# Shaping a helical minibinder against a bacterial acyltransferase

The target was a bacterial acyltransferase, or possibly a single domain of one. The site lay mostly toward its C-terminal end, where strands and loops presented a patch rich in proline, glycine and valine, bordered by charged side chains.

Target sequence: MLVFRPGRSRITIGDRFVGVSRADSTALGVSRPVILRCMNEEAEIRIGDDCGMSGTVICSAVSVTIGHRCLFGADVTIFDTDFHPKEATNRRYAKPVWNEISAPVVIGDDVFVGTRAIIQKGVRIGDGAIIAAGSVVTKDVPPGMSVGGAPAAPIGVVVGDE

Starting binder, 78 residues: SNASGLSPEEKAEAEAEAEAESKKFLRTAKKLNLNKKQRQELAELYWEAWNEFMKTKDAEAFKKALNAILRYIRKLLQ

The predicted pose of the binder on its target:
């Protein structure tokens, strides 16, 4: 697992965390280690208890918060920033004004995120939600909803099915 | 409408109430034994109601919307 935490930035991980960073340690493999990266000194990444992730990348310029008992499939990507300004003029070299191009990501408890899903800035995912593999989540997902696709759209509700 | 004018505490209280109403709604939906198409339609209506709640933080309006969805879905089952 690779951790990049400049200055006063904070990365907090709860108990019993399992991070799989090696391709031979998970069924689908991973293309990279788990990476937790704060982009600046004000950023925060918070992960609750009993979470598991494989080759997940989290980039935070403001805040990425994950609750308890979440599972992230192989190579999930989470970022709370555009990284670069939307204006085309000098975009290649412009220094980011992080607060202008960033918005917090909040993931609740008992969330399952399928392999290679992407979670974009400003998204709130409610407790018990399921994100289908390969989805691009651009909008809030209510508690207990299943979403899929790019952009992700409702598939159904998760009702504690046995 | 927007959640402008609400304190952080008022927003958190509204969110907690909406989450509780969502749990009740989902438990009720489970009992209806919906088919795949009906579950998807319910999910789309629920998603719309939730997104409206996230804009307004009006938990009372959200509760009413969820109850309306259940009434609609029950009519489809008759």
């Amino acid at each position: 697992m690779l951790v990049f935490r400049p200055g006063r930035s904070r990365i907090t991980i709860g108990d019993r965390f399992v991070g799989v960073s090696r391709a031979d340690s998970t069924a689908l493999g991973v293309s990279r280690p788990v990476i937790l990266r704060c982009m600046n000194e004000e950023a925060e990444i918070r992960i609750g208890d009993d979470c598991g992730m494989s080759g997940t990348v989290i980039c935070s310029a403001v805040s990425v918060t994950i609750g308890h008992r979440c599972l992230f499939g192989a190579d999930v990507t989470i970022f709370d920033t555009d990284f670069h300004p939307k204006e085309a003029t000098n975009r290649r070299y412009a220094k980011p004004v992080w607060n202008e191009i960033s918005a917090p990501v909040v993931i609740g408890d008992d969330v399952f995120v399928g392999t290679r899903a992407i979670i974009q800035k400003g998204v709130r995912i409610g407790d018990g939600a399921i994100i289908a593999a390969g989805s691009v989540v651009t909008k809030d997902v209510p508690p207990g909803m299943s979403v899929g696709g790019a952009p992700a759209a409702p598939i159904g509700v998760v009702v504690g099915d046995e | 409408s927007n959640a402008s004018g609400l304190s952080p505490e008022e927003k958190a209280e509204a969110e907690a109430e909406a989450e509780a109403e969502s749990k009740k709604f989902l438990r009720t939906a489970k009992k209806l034994n919906l088919n795949k198409k009906q579950r998807q339609e319910l999910a789309e209506l629920y998603w719309e109601a939730w997104n409206e709640f996230m804009k307004t933080k009006d938990a009372e309006a959200f509760k009413k919307a969820l109850n309306a969805i259940l009434r609609y879905i029950r009519k489809l089952l008759q």

On the target, the strands contributed M145 and the stretch from P154 to V157. The loops supplied P142, P143, G144 and V159, along with the charged R124, D127, K139, D140 and E162. The binder met this surface with two helices: helix 1 ran from R124 past P143 to V159, while helix 2 laid Y46, W47 and W50 over the prolines and M145.

All structures were computer models, and every effect on binding was predicted from them rather than measured. Each round introduced mutations into the current lead, the best design up to that point, and was judged against it.

## The two helices and the proline patch

Round 1 tested E15K+S22Y+K30R, and predicted binding was unchanged. On helix 1, the charge reversal at position 15 removed a salt bridge to the target's R124. Y22 rested on P143 as the serine had, and R30 stayed against V159 without the lysine's hydrogen bond to the G160 backbone. The binder's Y46 also drew away from M145. These interactions may have been dispensable, although opposing effects could have cancelled.

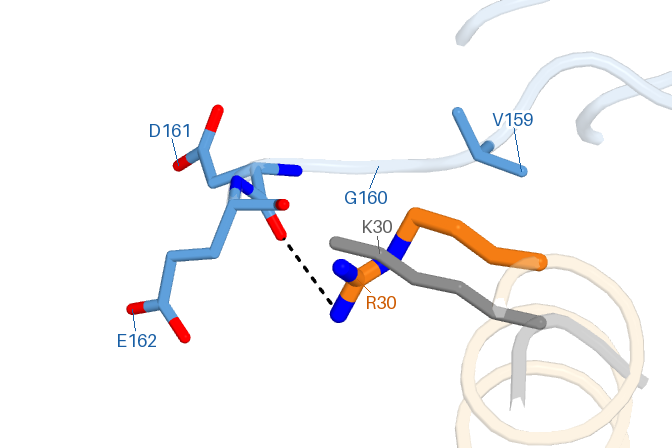
K30R beside target residues V159 to E162, with the old side chain in gray, the new one in orange and the target's residues in blue. In every panel, a dashed line is a polar contact in that particular model; a bond that most other predictions lack is treated as absent in the text.

S22L+W47Y, in round 2, also left predicted binding about where it was. L22 kept the contact with P143. On helix 2, Y47 covered the same K139, P142, M145 and P154 surface as the tryptophan but lacked its hydrogen bond to the D140 backbone, which the binder's N51 now engaged instead. Elsewhere, L26 and L42 left the target's V157, and Y46 lost its hydrogen bond to P143. A smaller aromatic ring seemed acceptable at position 47.

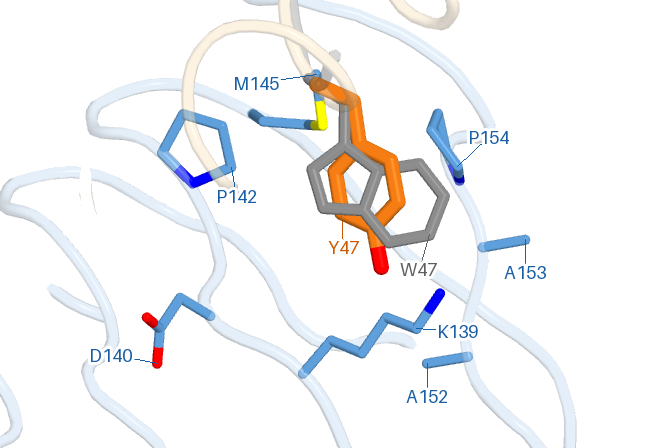
W47Y with target residues K139, D140, P142, M145 and P154.

In round 3, A43T+Y46V sharply reduced predicted binding. The complex could not be modelled reliably, so only the former contacts offered clues. A43 had sat against the target's G156, while Y46 had spanned P142, P143, M145 and V157 and hydrogen-bonded to the P143 backbone. Valine is too short to cover that surface, and both new residues are β-branched, a shape that helices tend to disfavor. Either mutation could have been responsible.

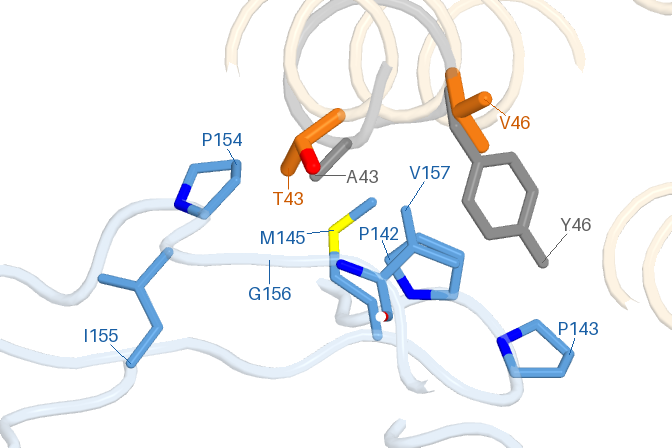
A43T+Y46V with target residues P142, P143, M145, G156 and V157.

Round 4 brought W50F+M54R, with no appreciable change in predicted binding. W50 had lain across the target's P142 and P143, whereas F50 met P142 and D140. Further along helix 2, M54 had only grazed R124 and D140; its replacement formed a salt bridge with D140 but put a positive charge near R124, so attraction and repulsion may have offset each other. Among other shifts, the binder's K23 paired with D127 and W47 lost its hydrogen bond to D140.

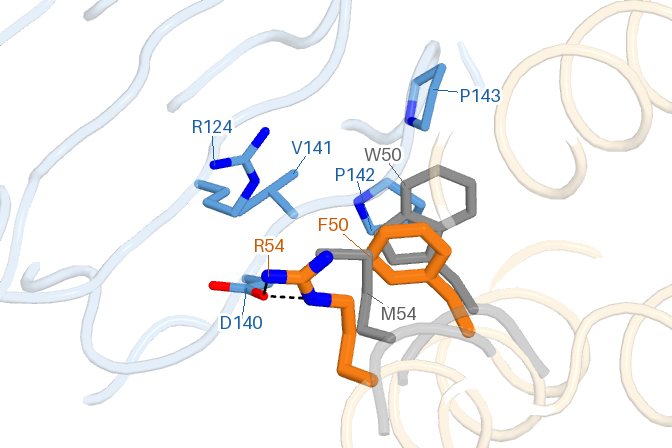
W50F+M54R with target residues R124, D140, P142 and P143.

Predicted binding fell with E15K+L26M in round 5. No dependable arrangement emerged to show what became of the E15 salt bridge to R124 or the L26 contact with V157. Because E15K had been tolerated in round 1, suspicion fell on the more flexible methionine, although it was never tested alone.

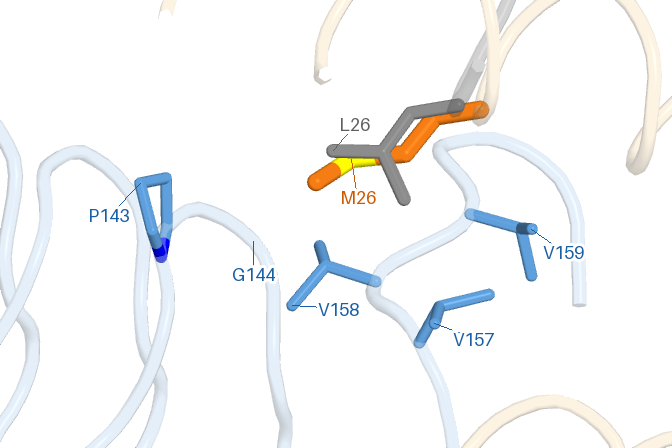
L26M with target residues P143, G144 and V157 to V159.

Round 6 combined L26M+Q40L+A43V and greatly reduced predicted binding. The original side chains had lined the target's strand, with L26 at V157, Q40 at I155 and A43 at G156, and the variant could not be placed with confidence. It shared L26M with round 5 and a β-branched residue at position 43 with round 3. Both features were plausible liabilities, but neither could be separated from Q40L.

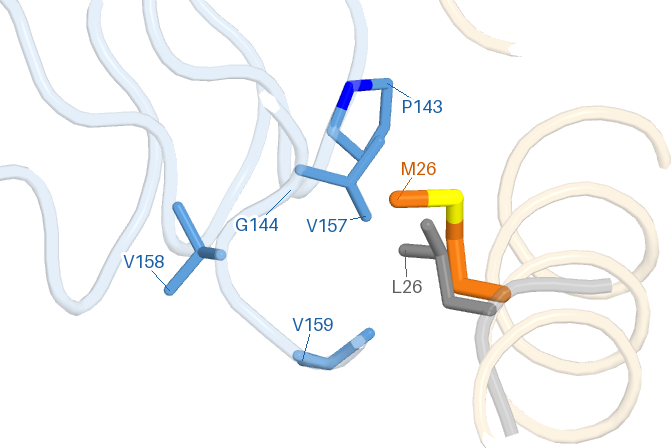
L26M with target residues P143, G144, V157, V158 and V159.

## The D127 edge and the I155 strand

The single mutation E19Q made no real difference to predicted binding in round 7. E19, on helix 1, had placed a negative charge close to the target's D127. The neutral glutamine only brushed D127 and P143, while the binder's L26 gained contact with G144. Removing the like charge was evidently not enough by itself.

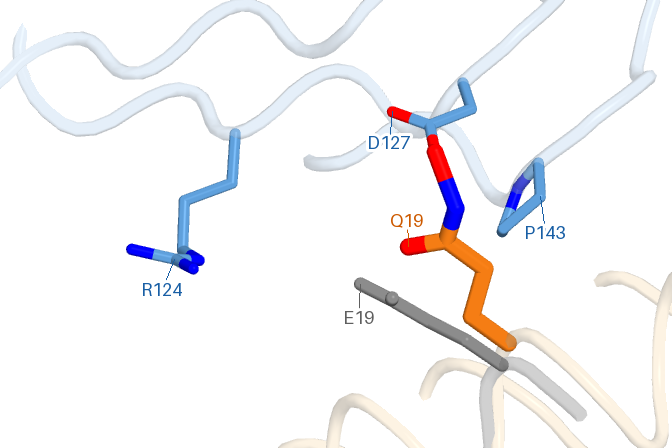
E19Q with target residues R124, D127 and P143.

Round 8 introduced Q40E, and predicted binding held steady. The glutamine on helix 2 had leaned against the target's I155, which the glutamate scarcely reached. A carboxylate offers little to a hydrocarbon side chain, and the neutral result suggested that the original contact had contributed little.

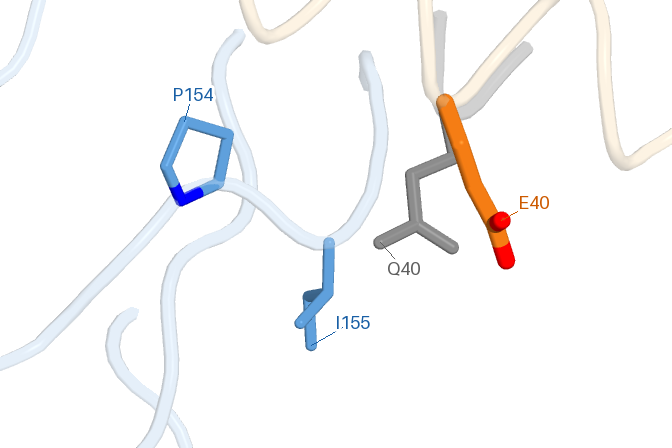
Q40E with target residues P154 and I155.

With A43L+Y46F in round 9, predicted binding was again unchanged. L43 extended beyond the target's G156 to P154. F46 retained P142 and M145 but gave up P143 and V157, and without a hydroxyl it could not make the tyrosine's backbone hydrogen bond. The binder's N51 and M54 engaged D140, while S22 and L42 lost their contacts. A gain at position 43 may have masked a loss at 46. The starting design remained the current lead.

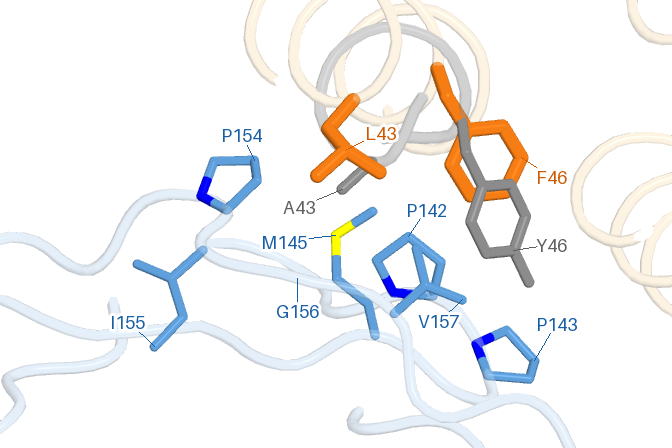
A43L+Y46F with target residues P142, P143, M145, P154, G156 and V157.

Round 10 tested E19T, which improved predicted binding and became the current lead. Threonine removed the like charge beside the target's D127 and made only glancing contact with D127 and P143. The binder's K23 formed a salt bridge with D127, while E44 left P154. Since glutamine had brought no benefit, a shorter neutral residue may have given K23 better access. That salt bridge had also appeared in round 4 without a net gain, however, so the contacts explained the result only in part.

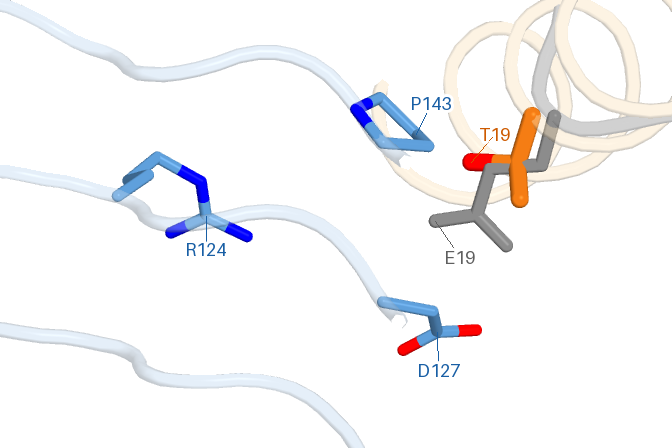
E19T with target residues R124, D127 and P143.

## The flanks of the hydrophobic patch

L26G+R27Q reduced predicted binding in round 11. L26 had fitted against the target's G144 and V157, whereas glycine hardly touched V157. Q27 did not maintain the arginine's contact with E162, and the salt bridge between the binder's K23 and D127 disappeared. Lost nonpolar contact, lost charge and glycine's tendency to loosen a helix could all have contributed.

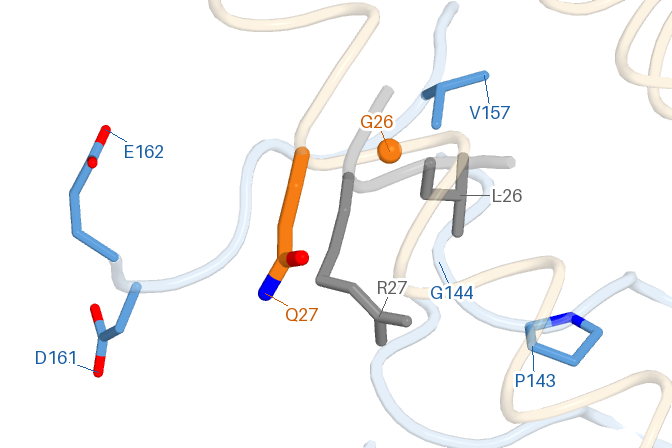
L26G+R27Q with target residues G144, V157 and E162.

Round 12 made the lone substitution W50S, and predicted binding declined. Serine still touched the target's P142 but no longer reached P143. The binder's W47 also lost K139 and its hydrogen bond to D140, and L26 shifted from V157 toward P143. Aromatic faces stack well against proline rings, and with phenylalanine tolerated in round 4, position 50 appeared to need a broad ring, though not necessarily tryptophan.

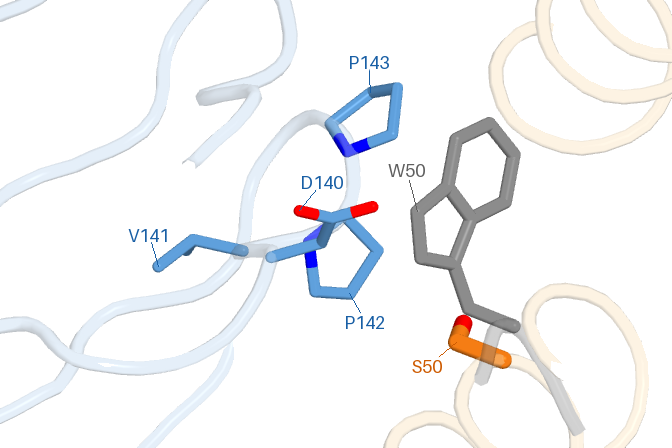
W50S with target residues D140 to P143.

In round 13, L26I+N51K had little effect on predicted binding. I26 preserved the contacts with the target's G144 and V157, suggesting that either branched isomer could serve there. N51 had been only marginally in touch with D140, and lysine found no lasting partner despite the nearby acid.

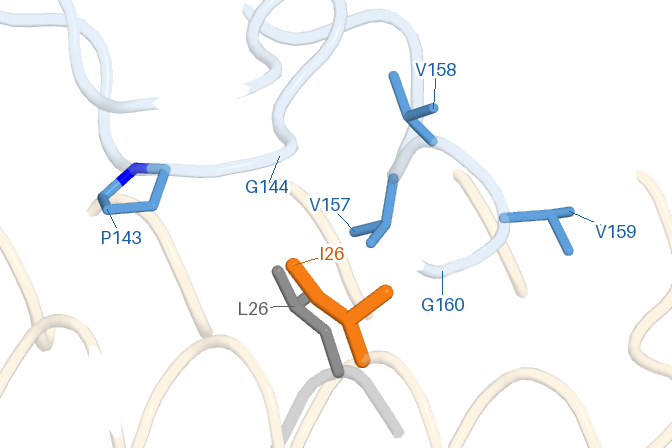
L26I with target residues P143, G144 and V157 to G160.

## The helix 2 face and the charged rim

Round 14 paired A43L+W47Y; predicted binding improved, and both mutations entered the current lead. Where alanine had met only the target's G156, leucine also reached M145, P154 and I155. Y47 retained P142, M145 and P154 while giving up K139 and the hydrogen bond to D140. The binder's T19 settled against D127, and L42 left V157. Each mutation had appeared earlier in a neutral combination. Here the smaller ring may have made room for leucine, with Y46 still in place, but neither mutation could be credited alone.

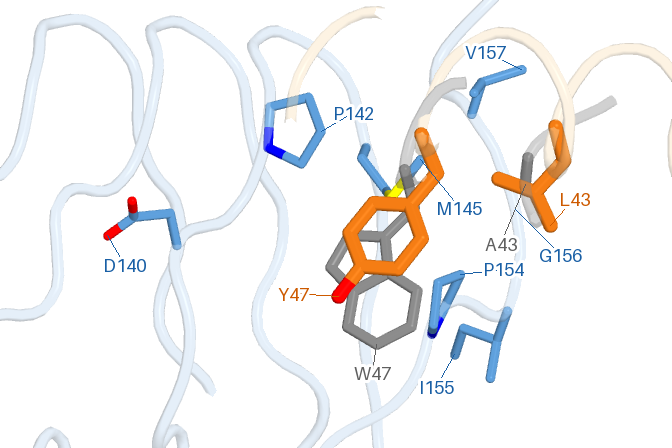
A43L+W47Y with target residues D140, P142, M145 and P154 to G156.

R39Y+N51Q improved predicted binding in round 15 and was carried forward. Neither original side chain had held a consistent contact in the current lead. Y39 lay along the target's G156 and V157 and hydrogen-bonded to the V157 backbone, a good match for a stretch where glycine leaves the main chain accessible. Q51, longer than asparagine, hydrogen-bonded to the D140 backbone. The binder's L43 also gained V157 and M54 gained D140, while T19 eased off D127. Helix 2 was thus secured on both sides of the patch, which probably accounted for the gain.

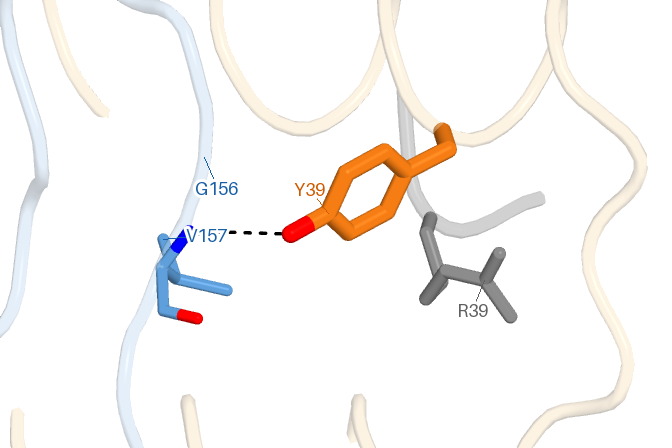
R39Y with target residues G156 and V157.

Round 16 tried T19Y+L43W+Y47D, and predicted binding dropped steeply. Y19 added the target's G126 and D127 to the threonine's contact with P143. W43 kept M145, G156 and V157 but, despite its size, lost P154 and I155. D47 formed a salt bridge with K139 while abandoning P142 and M145. The binder's Y46 also lost V157, and M54 lost D140. The likeliest reading was that new contacts at the rim could not repay disruption of the nonpolar center.

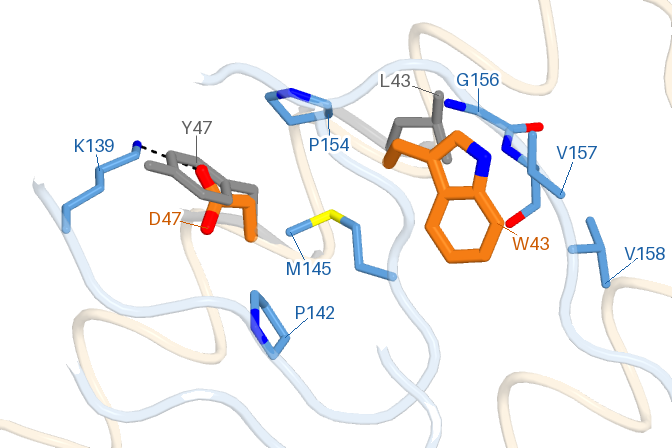
L43W+Y47D with target residues K139, P142, M145, P154, G156 and V157.

In round 17, K23R+K30A+K57M improved predicted binding and gave a new current lead. R23 preserved the salt bridge to the target's D127, and A30 retained only a faint contact with V159. In a binder loop, K57 had held a positive charge near R124, whereas methionine made no persistent contact. Relief of that repulsion, a better-placed charge at 23 or alanine's preference for helices might have helped; the round did not distinguish among them.

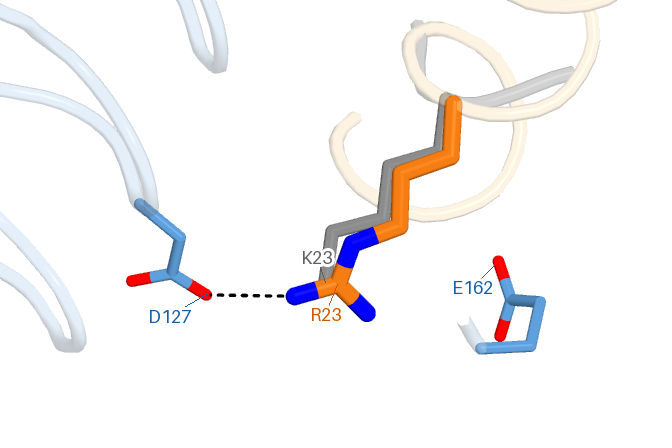
K23R with target residues D127 and E162.

## The assembled interface

The round 17 design was the best overall, carrying E19T+K23R+K30A+R39Y+A43L+W47Y+N51Q+K57M. Its interface was modelled with confidence, and its predicted binding was far better than that of the starting design.

Final binder: SNASGLSPEEKAEAEAEATAESRKFLRTAAKLNLNKKQYQELLELYYEAWQEFMKTMDAEAFKKALNAILRYIRKLLQ

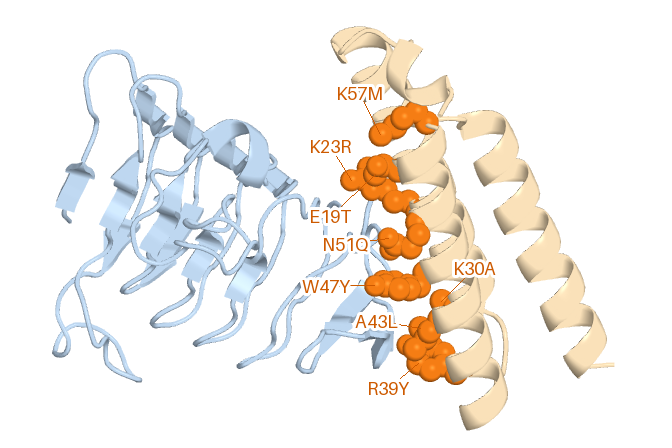
The final complex, with the target in pale blue, the binder in pale orange and the side chains that differed from the start as orange spheres.

The predictions favored a nonpolar and aromatic face on helix 2, covering the target's P142, P143, M145 and P154 to V157. Binder position 43 was best served by leucine, with tyrosines at 46 and 47 and a large aromatic ring at 50. On either side, Y39 and Q51 supplied hydrogen bonds to the target backbone at V157 and D140. On helix 1, the models favored leucine or isoleucine at 26 against G144 and V157, and a short neutral residue at 19 beside a positive one at 23 that paired with D127. The best design also kept E15 opposite R124 and R27 opposite E162, and had no positive charge at 57.

The clearest choice to avoid was shrinking position 50 to serine. On evidence from combined mutations only, the predictions also argued against valine at 46, aspartate at 47, β-branched residues or tryptophan at 43, and glycine or methionine at 26. Overall, they favored complementary charges at the rim, provided that the close nonpolar fit at the center was preserved.